# Substitutions in a minibinder designed against adenylate kinase

The target is adenylate kinase from the Microgenomates group.

Target sequence: MNLIILGAPGSGKSTQAKLLADALCLPCLEASNLLYFLSQENSEKGRVVKKAMAEGSLVADNLAVAAMDEQLVSPNYQKGVVIDGFPRSLGQAQKFKLPIDKVLYIDVSDKENTQRLFKRGRPDDMPETIRKRLTIYHQETEPVLDFYARQGRLIKVDGERPIELIHKDILKKIKK

Starting binder sequence: SDEEAEEELKKAVEEAAKKLKLSDETAKKVFEFFQKIRKDLAARGVEDPNYYLIPPRNLTGRIMFYFLLDRFLESLKKQ

Folding the sequences together gives this model.
């Protein structure tokens, strides 16, 4: 079973992805972590990845798809995978080769996301910066949600509940 | 805590070094490599970086640990 977990910054999507992966005895694969790991290699590939990430170009988006596709060929993923926070754009979704069973969107309002991120207190969590991140997220991610919804694969999940209730709801909804 | 996460990583590297019969020097380099990655993930906003990095926490960490370890050890042979 191949699952995608999506959600805006502050939605708790990564917490839910880990809980789901562990409950299903599946690995969790997070695209930005994978790309970061590749960028740390002392190799020409690592240097290309590192440069693309620093520039933030379409090249980085294509490298993320290629990295995900290559990683998912491994036998370690033959029984399935929980993919966290990828695809992030329609172009990535259209290019991604792995057949996807369900996409779970952790739905948290921008107001609640902003409050959660501000209380977290990280250097990037100033209110103006948070609002910009949420705006960009919605502009890039809404077409992804529509892409999977048109396939009948999208499940929206209310993320403004305690972590364990959200987790139980996800488990119920993927059994459909 | 950061101290607990560092100790957990140190134990994971020590177990791998023993199994693979790595020298103390190589084991130290492996630890420094993973420690840098752990701290970089934390700085990028990843909660509990060790979830993604080490056995025996979970299947995710086990897969990624040996994926990264094999690539790092191979890079040392080319120096």
């Amino acid at each position: 079973m191949n699952l995608i977990i999506l959600g805006a910054p502050g939605s708790g999507k990564s917490t839910q992805a880990k809980l789901l992966a562990d409950a299903l005895c599946l690995p969790c694969l997070e695209a930005s972590n994978l790309l970061y790991f590749l960028s740390q290699e002392n190799s020409e590939k690592g240097r290309v990845v590192k440069k693309a990430m620093a520039e933030g170009s379409l090249v980085a988006d294509n490298l993320a798809v290629a990295a995900m596709d290559e990683q998912l060929v491994s036998p370690n993923y033959q029984k399935g995978v929980v993919i966290d926070g990828f695809p992030r754009s329609l172009g990535q979704a259209q290019k991604f080769k792995l057949p996807i069973d369900k996409v779970l969107y952790i739905d948290v309002s921008d107001k609640e996301n902003t409050q959660r991120l501000f209380k977290r207190g990280r250097p990037d969590d100033m209110p103006e910066t948070i609002r910009k991140r949420l705006t960009i997220y919605h502009q890039e991610t809404e077409p992804v949600l529509d892409f999977y919804a048109r396939q009948g694969r999208l499940i929206k999940v209310d993320g403004e509940r305690p972590i364990e209730l959200i987790h139980k709801d996800i488990l119920k909804k993927i059994k459909k | 805590s950061d101290e607990e996460a560092e100790e957990e990583l140190k134990k994971a590297v020590e177990e791998a070094a023993k199994k693979l019969k790595l020298s103390d020097e190589t084991a130290k380099k492996v630890f420094e490599f993973f420690q840098k990655i752990r701290k970089d993930l934390a700085a990028r906003g990843v909660e509990d970086p060790n979830y993604y990095l080490i056995p025996p926490r979970n299947l995710t960490g086990r897969i990624m640990f040996y994926f990264l370890l094999d690539r790092f050890l191979e890079s040392l042979k080319k120096q």

All structures and outcomes here are computed predictions, and none has been tested by experiment.

## 1. V46P/D48L

Predicted binding verdict for V46P/D48L in the binder: worsened relative to the starting design. Both positions lie in a loop. P46 grazes target R122 where V46 grazed N33, and residue 48 makes no lasting contact in either form. Binder F67 and R71 gain contacts, but K36 loses its hydrogen bond to target Q40, I37 leaves target Y36, and Y51 leaves target K18. A reshaped loop may shift the binder's seating.

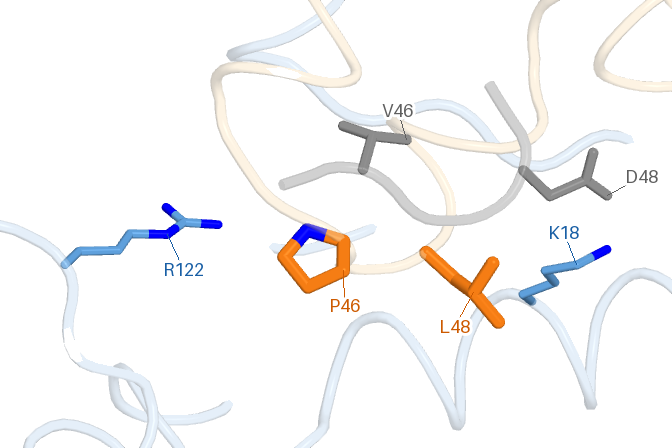
V46P/D48L near target K18 and R122, with the old binder overlaid on the new pose, old side chains in gray, new ones in orange and target residues in blue. Dashes in these pictures mark polar contacts in a single prediction; a bond that most other predictions lack is treated as absent in the text.

## 2. F33W/I54V

F33W/I54V is evaluated next, and the verdict is a predicted gain. In helix 2, the larger W33 just reaches target Q40, whereas F33 had no stable target contact. Loop residue 54 has none before or after. So small a difference does not explain the gain, and neither substitution can be credited alone. Both are carried forward in the best design so far.

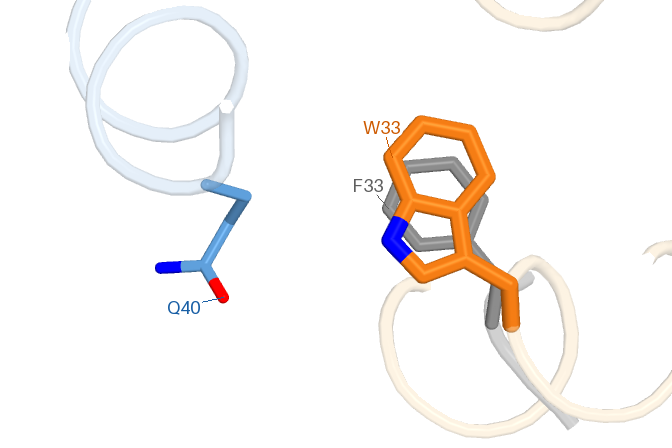
F33W beside target Q40.

## 3. E47A/M64Q

Compared with the best design so far, the binder carrying E47A/M64Q shows a predicted loss of affinity. Loop residue 47 gives up a marginal contact with target R120. In helix 4, Q64 keeps methionine's contact with target F37 and adds a hydrogen bond to target Y77. That bond may not repay the cost of placing a polar amide in a hydrophobic patch, although E47A could also contribute.

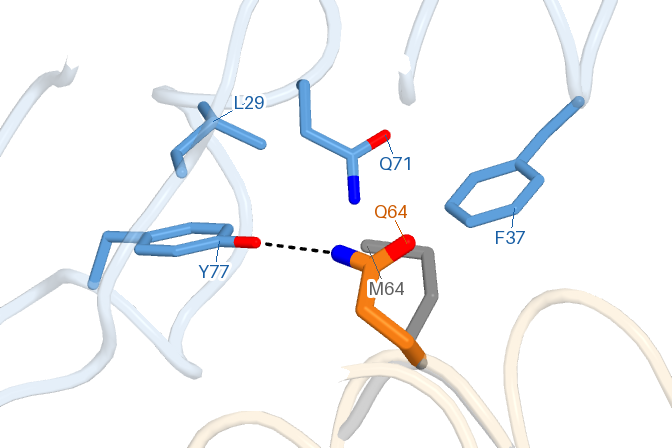
M64Q with target L29, F37, Q71 and Y77.

## 4. R44E/L68K

The R44E/L68K change is predicted to hurt badly, and the mutant cannot be placed reliably on the target. Beforehand, R44 in helix 2 lies against target Y36 and hydrogen bonds to the backbone of S32, while L68 in helix 4 rests on target F37. Glutamate reverses the charge at one site and lysine brings a charge to an aromatic surface at the other. Either could be disruptive.

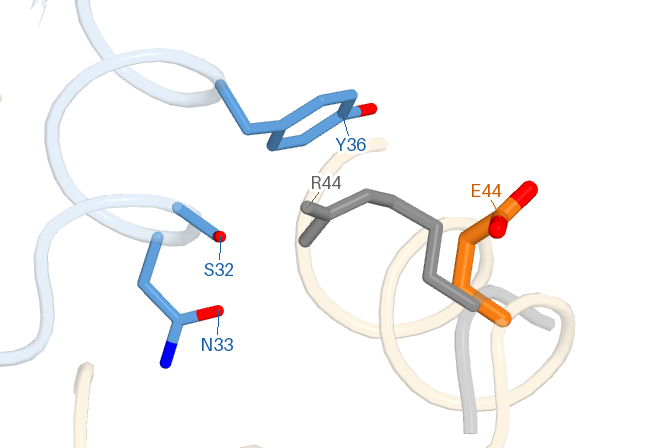
R44E with target S32, N33 and Y36.

## 5. R44M/E47P

Per the model, R44M/E47P probably impairs recognition of the target severely. M44 still lies against target Y36 but cannot donate the hydrogen bond to S32. P47 brushes target K18 in place of R120. New contacts from binder Y52, F67 and R71 do not rescue the mutant. The cost may come from losing arginine's polar tip, from proline constraining the loop, or from both.

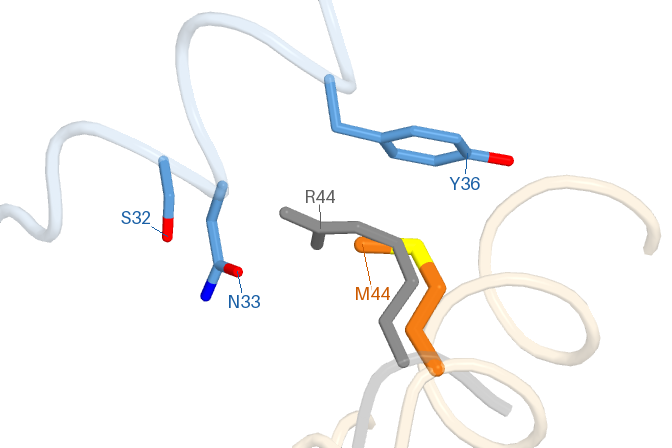
R44M with target S32, N33 and Y36.

## 6. V46S/I63Y

With V46S/I63Y in place, the binder is expected to bind the target worse. S46 drops valine's faint contact with target N33. In helix 4, Y63 meets target P27 and N76 just as isoleucine does, so the larger ring finds no new partner. These contacts leave the decline largely unexplained.

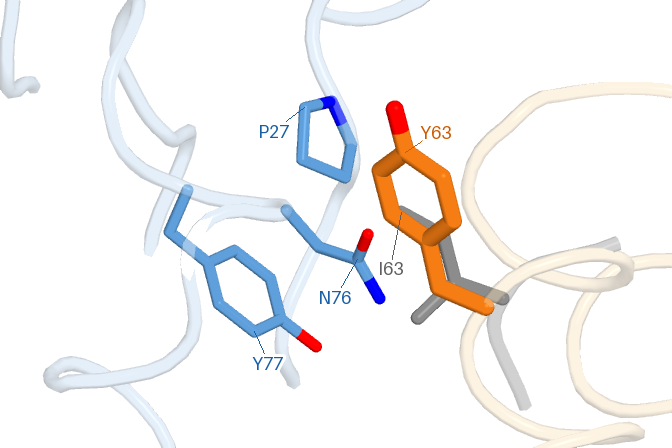
I63Y with target P27, N76 and Y77.

## 7. I63L/F67V

Predicted binding verdict for I63L/F67V: greatly worsened. Both residues sit in helix 4. L63 keeps target N76 but loses P27, and the smaller V67 no longer reaches target L38 and Q71, which phenylalanine touches lightly. Binder Y51 and Y52 gain contacts with target C28 and K18, respectively. A looser fit along helix 4 is a plausible cause of the loss.

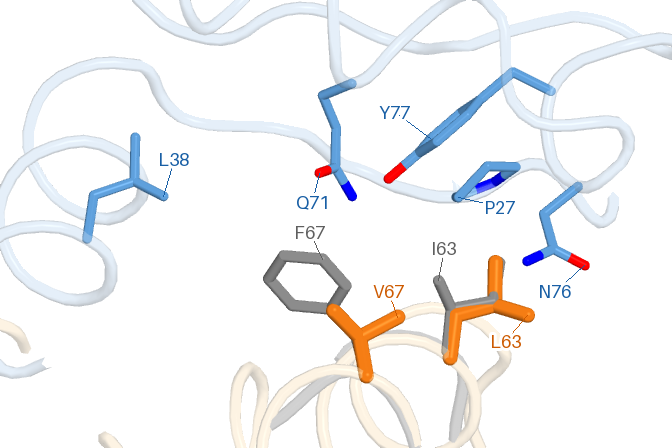
I63L/F67V with target P27, L38, Q71, N76 and Y77.

## 8. I37M/L59M

For I37M/L59M, the predicted verdict is about neutral. M37 in helix 2 keeps target F37 but loses Y36, while M59 in helix 4 adds target C25 to the L26 and P27 contacts of leucine. Flexible methionine seems to be accommodated, though a gain and a loss could be cancelling. The bond from binder R44 to target S32 also disappears, suggesting that it is dispensable. The substitutions are not kept.

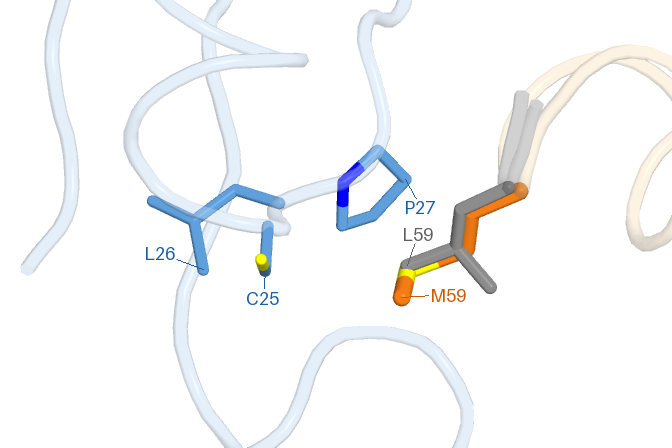
L59M with target C25, L26 and P27.

## 9. I63L/L68F

Against the best design so far, the binder carrying I63L/L68F shows a large predicted loss of affinity. L63 retains target P27 and N76 this time, and F68 touches target L34 and L38 as well as F37. Binder W33, I37 and Y51 also gain contacts, while R44 loses its bond to target S32. The broader contact does not account for the result. The phenyl ring may crowd the interface, but I63L, shared with mutant 7, is equally suspect.

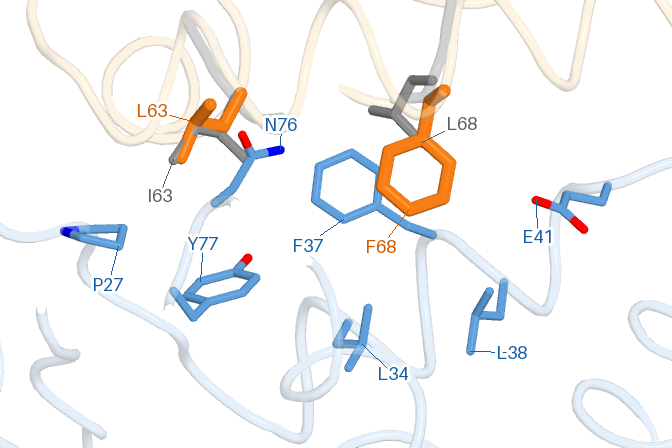
I63L/L68F with target P27, L34, F37, L38, E41, N76 and Y77.

## 10. L41M/Y51V

The L41M/Y51V change appears to hurt predicted binding sharply. M41 in helix 2 preserves leucine's contacts with target Y36 and F37. In helix 3, Y51 lies against target K18 and D22 and hydrogen bonds to D22, whereas the short V51 only skims K18. Binder I37, F67 and R71 gain contacts, and R44 loses its bond to target S32. Removing the tyrosine's ring and hydroxyl is the likelier cause, though it is not isolated.

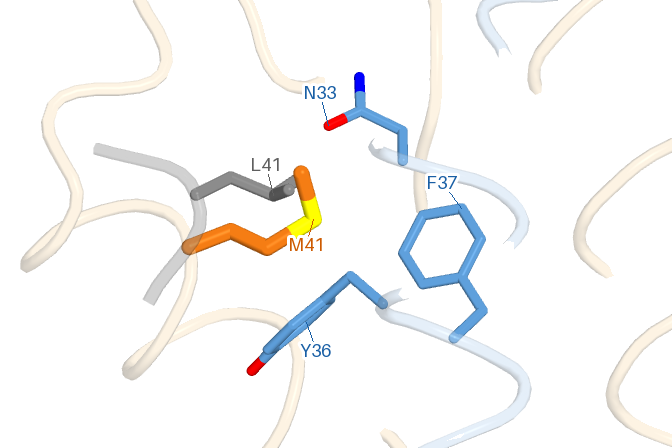
L41M with target N33, Y36 and F37.

## 11. E47D/T60D

According to the model, E47D/T60D probably impairs recognition greatly, leaving no dependable bound arrangement. Loop residue E47 had only a slight contact with target R120. T60 in helix 4, however, sat against target C28 and hydrogen bonded to its backbone. Aspartate lacks threonine's hydroxyl donor and methyl group, and its charge may be poorly tolerated so close to this strand.

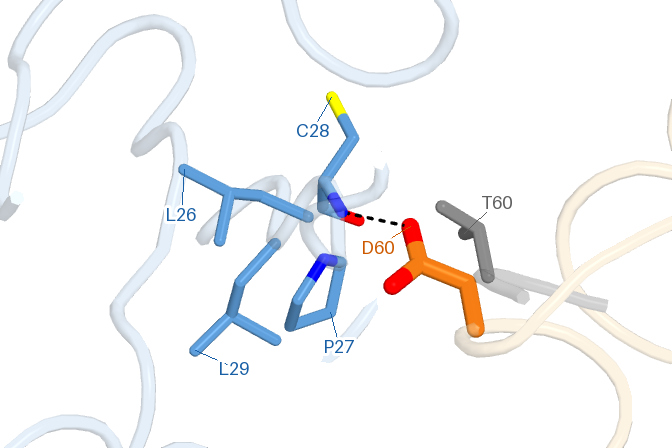
T60D with target L26, P27, C28 and L29.

## 12. L41I/L59V

With L41I/L59V in place, the binder is expected to bind much worse. I41 still meets target Y36 and F37, and V59 still meets L26 and P27. Binder Y51, Y52 and F67 gain contacts, and R44 loses its bond to target S32, none of which explains so large a drop. Both new residues are β-branched, which may suit these helical positions less well than leucine does.

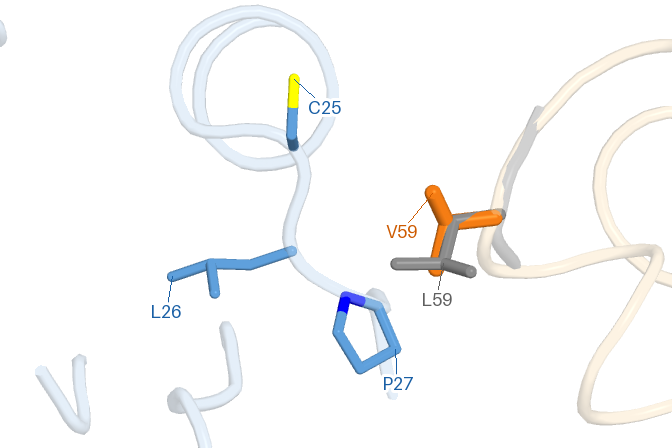
L59V with target C25, L26 and P27.

## 13. R44W/V46Y

Predicted binding verdict for R44W/V46Y: much worsened. W44 makes no lasting target contact, giving up both S32 and Y36. Y46, where valine only grazed target N33, now lies against those two residues, and binder E47 forms new hydrogen bonds with target S14 and N33. The loop appears to settle differently, and its new contacts seem a poor replacement for those of arginine.

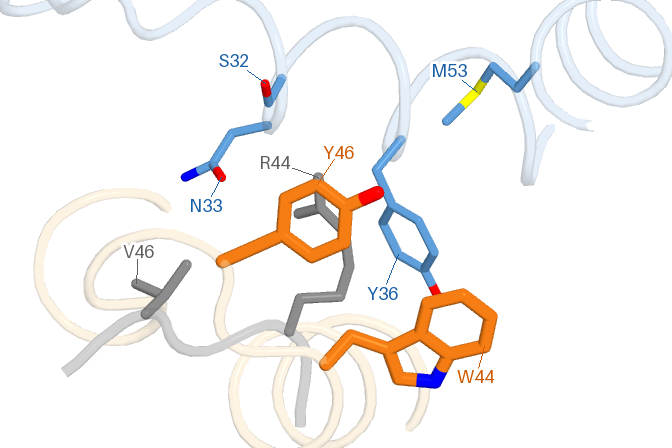
R44W/V46Y with target S32, N33, Y36 and M53.

## 14. I37V/L59A

The verdict on I37V/L59A is a predicted loss. Each substitution shortens a hydrophobic side chain: V37 keeps target F37 but loses Y36, and A59 keeps target P27 but loses L26. Mutant 8 also loses the Y36 contact with no net cost, so the shortfall may lie at position 59, or in thinning both patches at once.

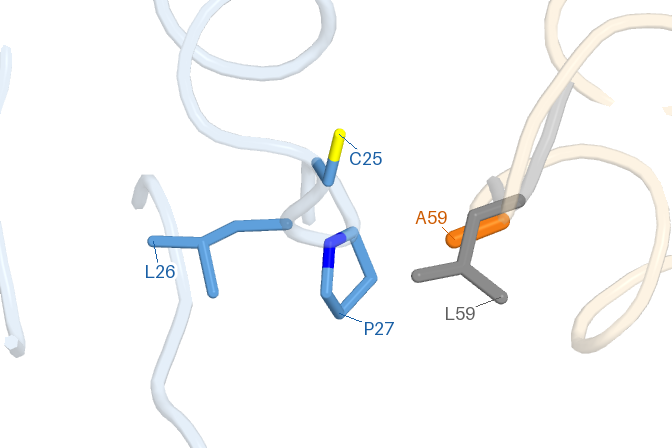
L59A with target C25, L26 and P27.

## 15. Y51L/R71E

Relative to the best design so far, the binder carrying Y51L/R71E shows a steep predicted loss of affinity, and its position on the target becomes uncertain. Leucine cannot make the hydrogen bond from Y51 to target D22. In helix 4, R71 forms a salt bridge with target E41, and glutamate would set like charges against each other. Removing two well-separated polar anchors together plausibly explains the result.

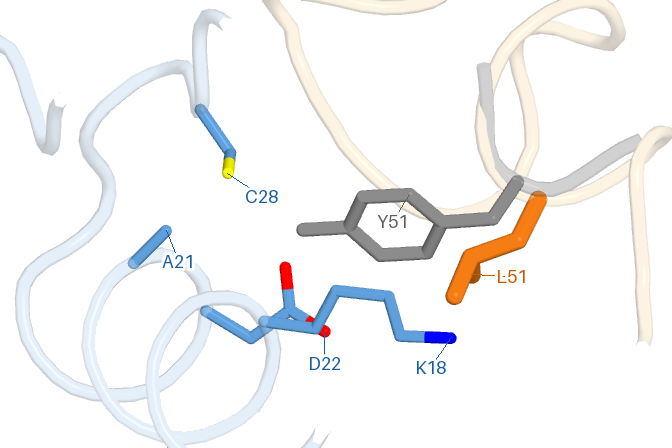
Y51L with target K18, A21, D22 and C28, with the mutant overlaid on the earlier design's pose.

## 16. E47D/P56G

The E47D/P56G change is predicted to help. D47 trades the marginal contact with target R120 for a backbone hydrogen bond to target K18. Loop residue 56 has no stable target contact as either proline or glycine. Elsewhere, binder I37 gains target Q40, Y52 gains K18 and F67 gains L34. Similar contacts appear in poorer mutants, so they are unlikely to be the whole explanation. A shorter acid and a more flexible loop may together ease the fit. Both substitutions are kept, and their success points to T60D as the likelier problem in mutant 11.

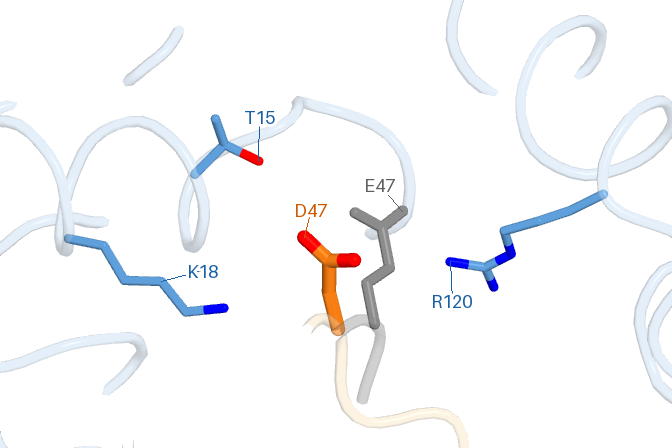
E47D with target T15, K18 and R120.

## The best design and what the target favors

The best design overall carries F33W/E47D/I54V/P56G. It has a confidently modelled interface and is predicted to bind far better than the starting design.

Final binder sequence: SDEEAEEELKKAVEEAAKKLKLSDETAKKVFEWFQKIRKDLAARGVDDPNYYLVPGRNLTGRIMFYFLLDRFLESLKKQ

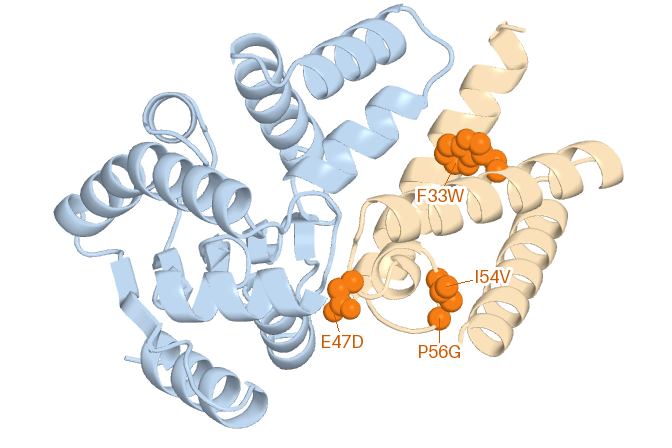
The whole final complex, with the target in pale blue, the binder in pale orange and the side chains that differ from the start as orange spheres.

The predictions favor a hydrophobic center in which binder I37, L41, L53, M64 and L68 surround target F37, with I37 and L41 also covering Y36. Binder L59 and I63 cover the target's L26, P27 and N76, and F67 reaches target L34 and Q71. The original side chains are the best-supported choices here, with methionine tolerated at 37 and 59 together.

Around this center, the predictions favor tyrosine at binder position 51 for target K18 and D22, threonine at 60 for the target C28 backbone, arginine at 44 against target Y36, and arginine at 71 opposite target E41. Binder K36 and D40 add hydrogen bonds to target Q40 and Y36, respectively, and the backbones of binder G45 and D47 bond to target R122 and K18.

Mutants that shorten the hydrophobic residues, introduce β-branching at 41 and 59, put polar groups against target F37 or replace the polar anchors all fare worse in the predictions, as do those that replace V46. Because substitutions come in pairs, these preferences remain inferences. The predicted gains come from peripheral and loop positions, with the central side chains left unchanged, and extra contacts alone are a poor guide to improvement.